The binder covers a patch of the coenzyme A biosynthesis bifunctional protein CoaBC where helices present aliphatic and aromatic side chains, bordered by charged residues, loops and short strands.

Target sequence: MARILVGTTGSVAAVRIPALCATLVAQGHEVRLVATEPSLYFFDPAELPTSTSLYRDADEWPRDRYARGDEVLHIELRRWADLLIVAPLDANSLAKFALGLSDNLLTCLFRAWDFEKPAILAPAMNTLMWRKPATARHLAQLWSDQTGRAAPSDWSLESAEGHFARQAPAIVLIPPQSKRLACGDVGIGAMAEVTCLAEAVRAWSERAISAS

Starting design, a helical minibinder of 63 residues: GEEELRQILMGDNLANMALVSELMEKLEEEYKGDPEALAQDPRYQVAKRLYEDNLAEYEALAS

Folding the sequences together gives this model.
């Protein structure tokens, strides 16, 4: 049992988010979803489990007023959560995370995230975007922010997951290529992607229980 | 290689088309019997555009 905060961004892979939330709930977790506005083109909130609360940018910045004394929503969500998982993490949001922008609810949440708790990041973008030098730089920046060190000279998209695992384990990188190499299954393999994400949450939950 | 990259990009296109087709089918069922309401749903408009863009890229890579 853990309190899982799911963040989702504007990638077509967001079609799979209701299934991810349902899987996590079925595993006994409490689930809350933070959705960027572009992600909402890819799923209907009515598809979410009834126990999964959805939060949008309008919830952080209500039109009518902000009451004095109310805690800021992204801080409330950070305090509630045991684990953050951002899936899909599109190229634009990855850049915002790397540069420290806080222009929407999800980026405010990530900017304020307490890395005594893990963040699982599951990037999703076409291969050409993934292979742009900017992608490797943004991942390296997140690693450097965690470690206080310059990225290793052998930093690459292929080595990034290992570098996080060894030296910045509060960020768990799940690269997109492991999902897309199962060609016929990638079209149906949104299911396999959900399974891998849910397993990463389960594996963390087991370690957290053992440590307490 | 260049041929390996081309095959990977075509696979990306097929995967994207499969996901947006799933969304389009859900919306077509939701708006059953009302094609004008379907055409006005922003989710359908985005999904249809993405499908068409990915198909065009796939066909260009296949030629």
């Amino acid at each position: 049992m853990a309190r899982i905060l799911v963040g989702t961004t504007g990638s077509v892979a967001a079609v799979r988010i209701p299934a991810l939330c349902a899987t996590l709930v079925a595993q006994g977790h409490e689930v809350r979803l933070v959705a960027t506005e572009p992600s909402l083109y890819f799923f209907d909130p009515a598809e979410l489990p009834t126990s999964t609360s959805l939060y949008r940018d309008a919830d952080e910045w209500p039109r009518d007023r902000y009451a004095r004394g109310d805690e800021v929503l992204h801080i409330e969500l950070r305090r509630w959560a045991d684990l953050l998982i951002v899936a899909p993490l599109d190229a634009n949001s990855l850049a915002k995370f790397a540069l420290g922008l806080s222009d929407n609810l999800l980026t405010c949440l990530f900017r304020a995230w307490d890395f005594e708790k893990p963040a699982i990041l599951a990037p999703a973008m076409n291969t050409l975007m993934w292979r742009k030098p900017a992608t490797a730089r943004h991942l390296a920046q997140l690693w450097s922010d965690q470690t206080g060190r310059a990225a290793p000279s052998d930093w690459s998209l292929e080595s990034a997951e290992g570098h996080f695992a060894r030296q910045a384990p509060a960020i768990v990188l799940i690269p997109p290529q492991s999902k897309r190499l199962a060609c016929g299954d990638v079209g149906i393999g949104a299911m396999a992607e959900v399974t891998c994400l849910a397993e990463a949450v389960r594996a963390w939950s087991e370690r957290a229980i053992s440590a307490s | 290689g260049e041929e390996e990259l081309r095959q990977i990009l075509m696979g990306d296109n097929l995967a994207n088309m499969a996901l947006v087709s799933e969304l389009m089918e859900k919306l077509e069922e939701e708006y059953k019997g009302d094609p004008e309401a379907l055409a006005q749903d922003p989710r359908y408009q985005v999904a249809k555009r993405l499908y068409e863009d990915n198909l065009a890229e796939y066909e260009a890579l296949a030629s």

All structures and all effects of sequence changes are inferred from computer predictions, not measured. Each round makes one replacement in the running best, which at first is the starting design.

## Round 1: E22H

Binder Glu22, in helix 1, rests against target Val15 and forms a salt bridge with target Arg16. In predicted binding, E22H makes the binder inferior to the running best. The variant cannot be placed reliably; a mostly neutral histidine probably gives up the charge pairing.

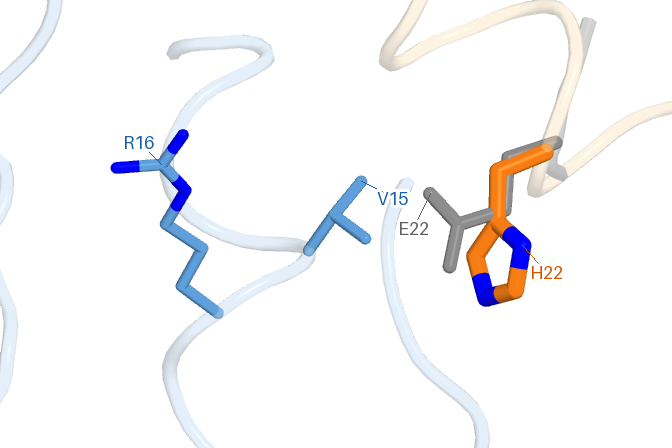
E22H, with the old side chain in gray, the new one in orange, and target Val15 and Arg16 in blue. The close-ups each come from a single predicted structure, whose polar contacts are dashed; the text goes by what most predictions agree on, which may be fewer bonds.

## Round 2: V20F

Binder Val20, in helix 1, touches target Val12. The prediction is that V20F makes the design bind worse. Its new contacts are uncertain, but a phenyl ring may be too bulky here.

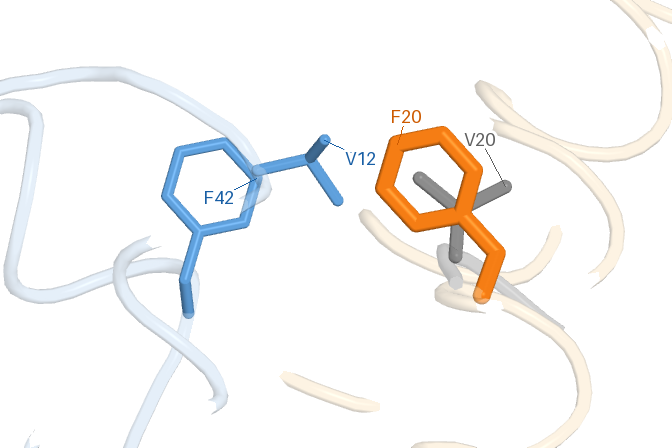
V20F with target Val12 and Phe42.

## Round 3: D12Q

Binder Asp12, in helix 1, hydrogen bonds to the backbone and side chain of target Thr127. Upon D12Q, the complex is expected to form less readily. No dependable arrangement emerges. Glutamine, longer and neutral, may be unable to reproduce those bonds.

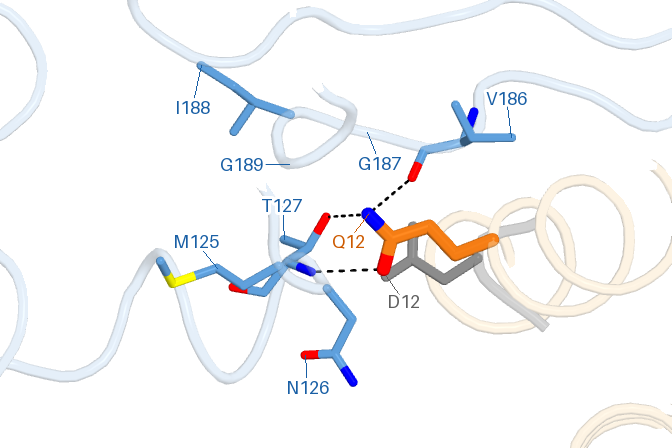
D12Q with target Met125 to Thr127 and Val186 to Gly189.

## Round 4: V46G

Binder Val46, in helix 3, sits against target Tyr41 and Phe42. The V46G variant shows reduced predicted binding. Its placement is unresolved. Glycine presumably leaves the rings uncovered and may also loosen the helix.

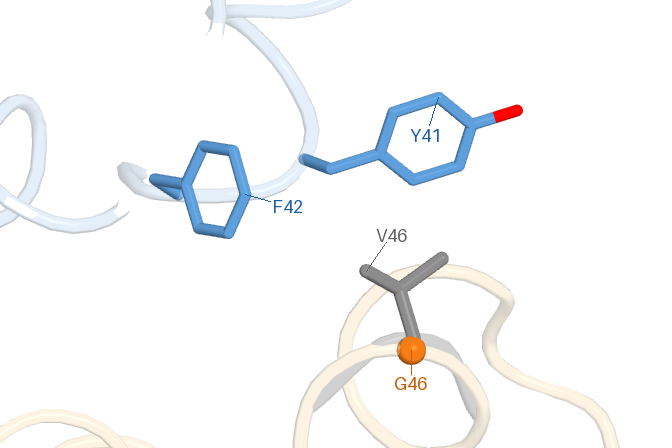
V46G laid onto the earlier design's pose, with target Tyr41 and Phe42.

## Round 5: V20Y

Tyrosine replaces binder Val20, the neighbor of target Val12. In modelled binding, V20Y leaves the binder far inferior to the running best. The geometry is again uncertain, but two unfavorable aromatic replacements suggest limited room.

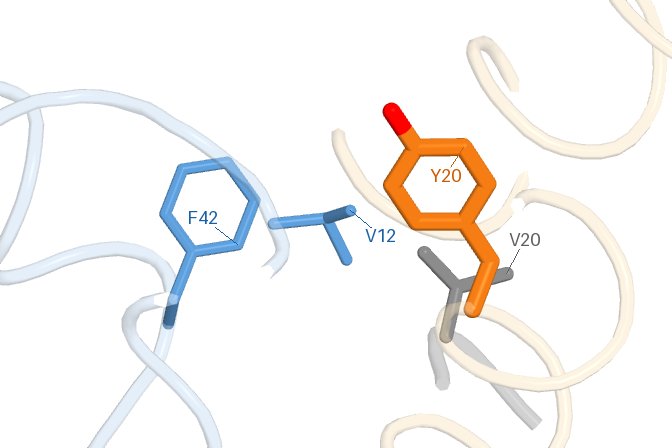
V20Y with target Val12 and Phe42.

## Round 6: N16L

Binder Asn16, in helix 1, only grazes target Val12. N16L is predicted to make the design bind far worse. There is no trustworthy pose, and so light an original contact does not explain the size of the loss.

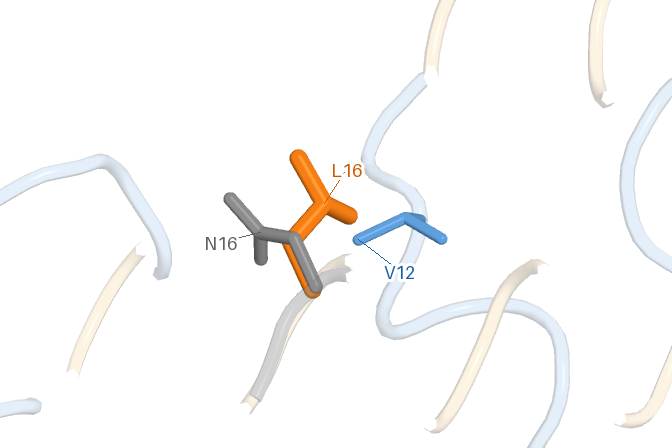
N16L laid onto the earlier design's pose, with target Val12.

## Round 7: A18I

Binder Ala18, in helix 1, has no consistent contact with the target. Upon A18I, the modelled complex forms far less readily. The variant has no clear placement, and the contacts offer no explanation. A larger, beta-branched residue might suit this helix poorly.

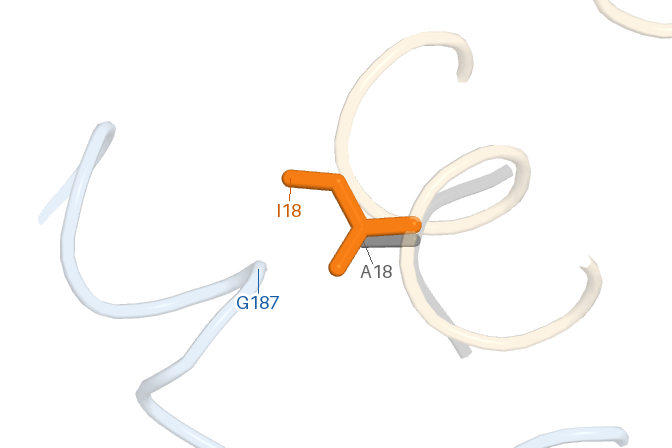
A18I laid onto the earlier design's pose, with target Gly187.

## Round 8: V46W

Tryptophan replaces binder Val46, which meets target Tyr41 and Phe42. The V46W variant shows reduced computed binding. Its contacts cannot be assigned. Together with glycine, it suggests that these rings prefer a compact nonpolar partner.

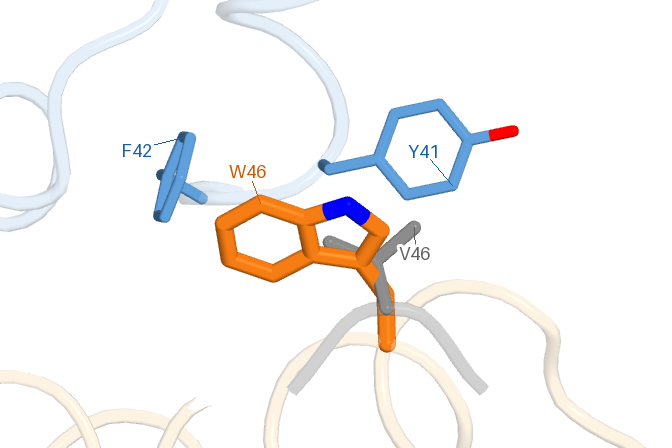
V46W with target Tyr41 and Phe42.

## Round 9: L50D

Binder Leu50, in helix 3, leans on target Phe42. For binding the target, L50D is predicted to be far inferior to the running best. No reliable complex results. Burying a carboxylate against a phenyl ring would probably cost hydration with little in return.

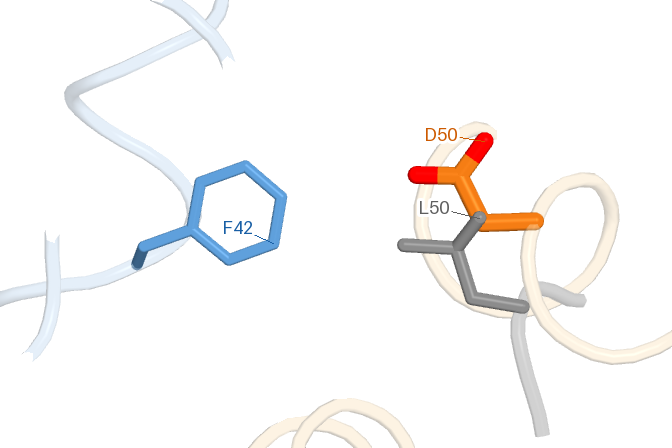
L50D with target Phe42.

## Round 10: D12Y

Tyrosine replaces binder Asp12, the hydrogen-bond partner of target Thr127. By computation, D12Y makes the design bind far worse. The pose is doubtful; the large ring probably cannot put an acceptor where the short carboxylate does.

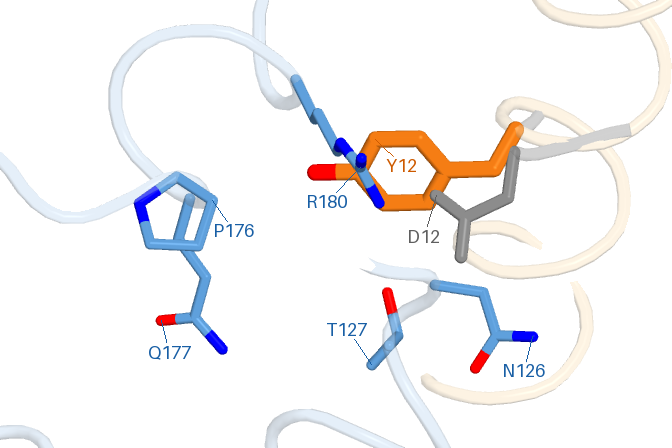
D12Y laid onto the earlier design's pose, with target Asn126, Thr127, Pro176, Gln177 and Arg180.

## Round 11: I8A

Binder Ile8, in helix 1, contacts target Thr127. Upon I8A, the complex is predicted to form more readily, and the variant becomes the running best. Ala8 keeps the contact with Thr127 and also meets target Ile188. The smaller side chain may let the helix settle closer to that loop, and alanine itself favors a helix.

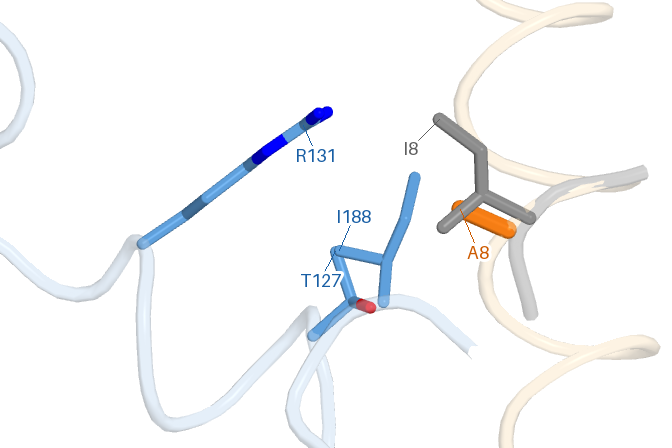
I8A with target Thr127, Arg131 and Ile188.

## Round 12: D12H

In the running best, binder Asp12 touches target Asn126 and Thr127, keeps its hydrogen bonds to Thr127, and also bonds to the backbone of target Ile188. The D12H variant shows greatly reduced predicted binding.

His12 retains the Asn126 contact and the Ile188 bond but leaves Thr127 for target Gly187, Gly189 and Ala190, bonding to the backbone of the last. Elsewhere, binder Leu5 gains target Arg131 and binder Leu19 gains target Val15, while binder Glu22 and Arg43 lose close packing with target Val15 and Asp44, respectively. The new contacts apparently cannot make up for the bonds to Thr127.

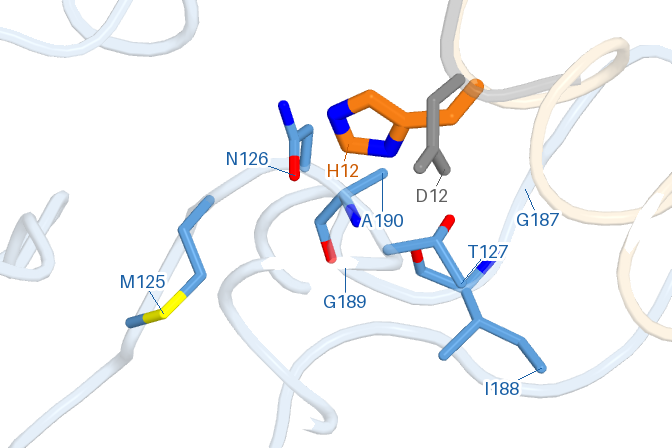
D12H with target Met125 to Thr127 and Gly187 to Ala190.

## Round 13: L50I

Binder Leu50, which contacts target Phe42, becomes its isomer. In predicted binding, L50I makes the binder superior to the running best, and it is carried forward with I8A. Ile50 reaches target Val12 as well as Phe42, although binder Glu22 loses touch with target Val15. Branching nearer the backbone seems to fit the space between the two nonpolar residues.

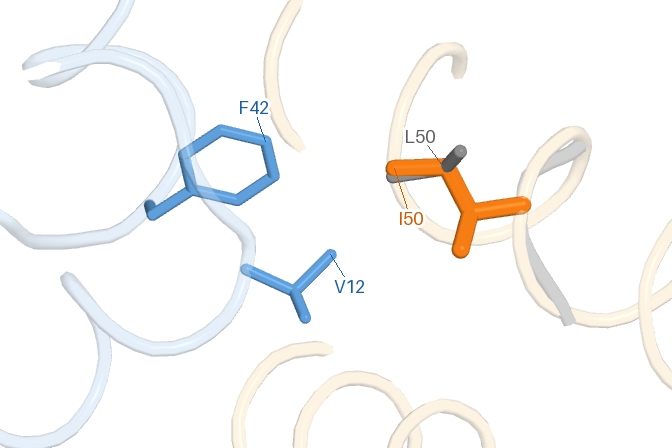
L50I with target Val12 and Phe42.

## Round 14: I50Y

Binder Ile50 now spans target Val12 and Phe42. I50Y is expected to make the design bind far worse. The variant's position is unsettled. As at binder position 20, a ring near Val12 probably crowds the interface.

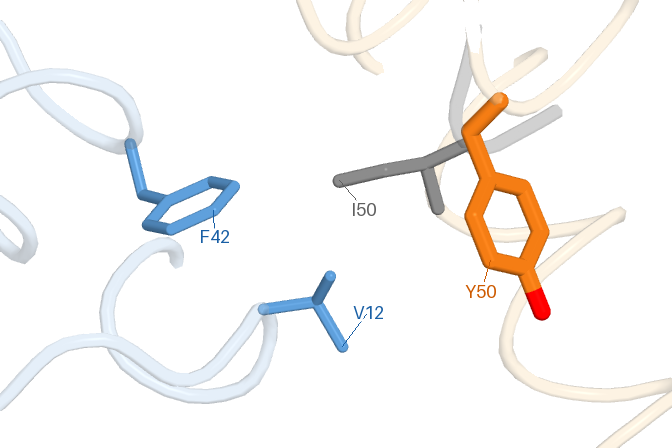
I50Y laid onto the earlier design's pose, with target Val12 and Phe42.

## Round 15: V46M

Methionine replaces binder Val46, still against target Tyr41 and Phe42. Upon V46M, the computed complex forms less readily. Met46 touches the same rings, so the contacts alone do not explain this. A long, flexible chain may cost more to hold in place than valine.

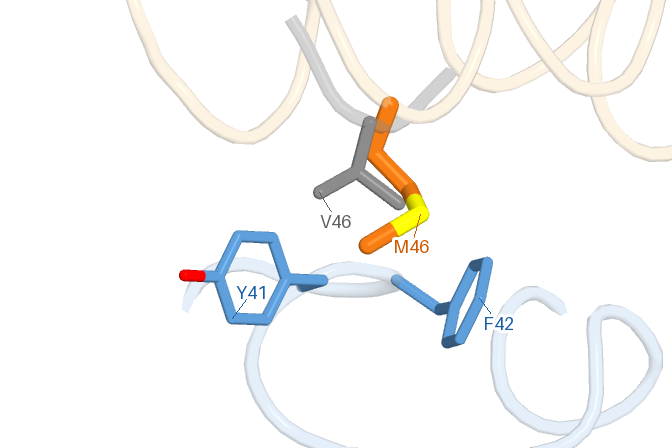
V46M with target Tyr41 and Phe42.

## Round 16: R43Y

Binder Arg43, in helix 3, lies against target Tyr41 and forms a salt bridge with target Asp44. The R43Y variant shows sharply reduced modelled binding. Its contacts are unresolved, but tyrosine has no positive charge, making loss of the bridge a likely cause.

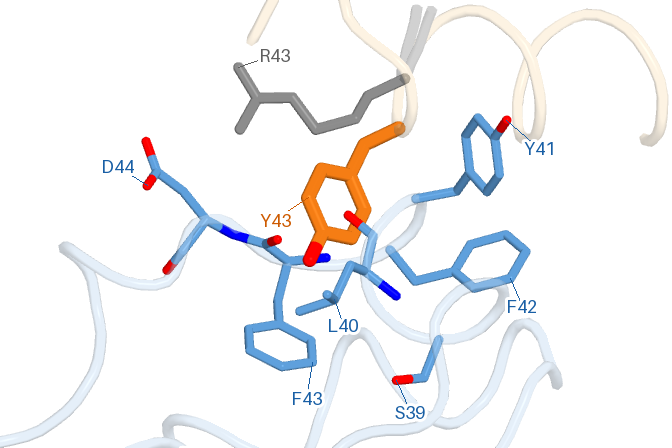
R43Y laid onto the earlier design's pose, with target Ser39 to Asp44.

## Round 17: E30K

Binder Glu30, in helix 1, sits near target Asp44, which is also negative. In predicted binding, E30K makes the binder far superior to the running best, and it is kept. Lys30 forms a salt bridge with Asp44. Binder Glu22 and Leu23 also gain contact with target Val15, and binder Lys26 now rests against target Glu47. Turning repulsion into attraction probably draws this stretch of helix onto the target.

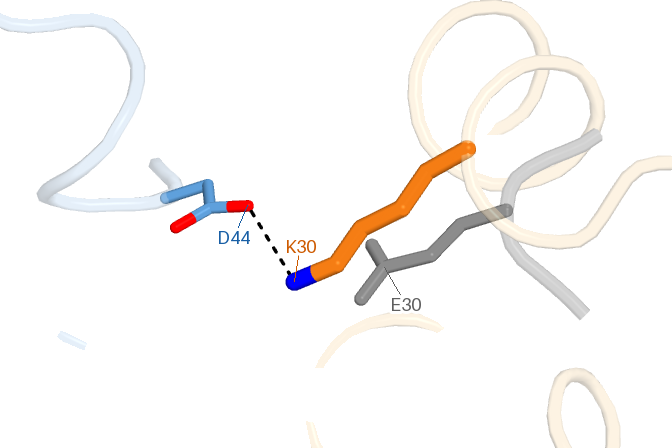
E30K with target Asp44.

## Final design

The overall best is I8A/E30K/L50I, with far better predicted binding than the start and a confidently modelled interface.

Final sequence: GEEELRQALMGDNLANMALVSELMEKLEEKYKGDPEALAQDPRYQVAKRIYEDNLAEYEALAS

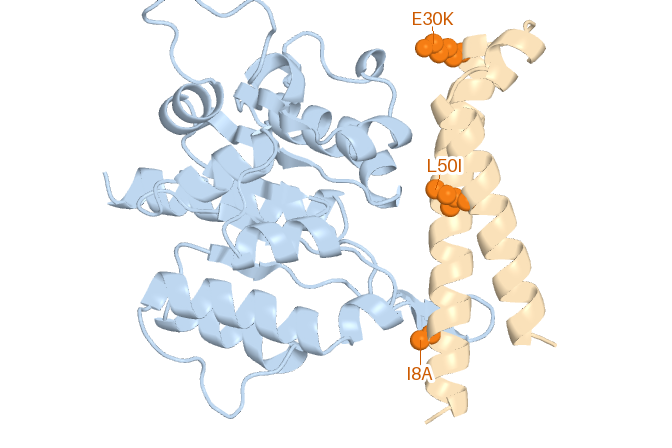
The final complex, with the target in pale blue, the binder in pale orange, and side chains that differ from the start as orange spheres.

## What this target wants

The predictions favor compact aliphatic side chains against target Val12, Tyr41 and Phe42: valine at binder positions 20 and 46, and isoleucine at 50. Binder Leu19, Leu23 and Pro42 also cover this patch, though they are untested. Aromatic rings at 20, 46 or 50 are disfavored, as are glycine or methionine at 46 and aspartate at 50.

Around target Thr127 and Ile188, they favor a small alanine at binder position 8 and a hydrogen-bonding aspartate at 12, over glutamine, tyrosine or histidine at the latter. Binder Asn16 and Ala18 are preferred to the larger nonpolar residues tried, despite having little or no contact.

At the charged border, the predictions favor opposite charges: binder Glu22 for target Arg16, and binder Lys30 and Arg43 for target Asp44, with the untested binder Lys26 pairing with target Glu47. They argue against giving up these salt bridges or placing an acidic side chain beside Asp44.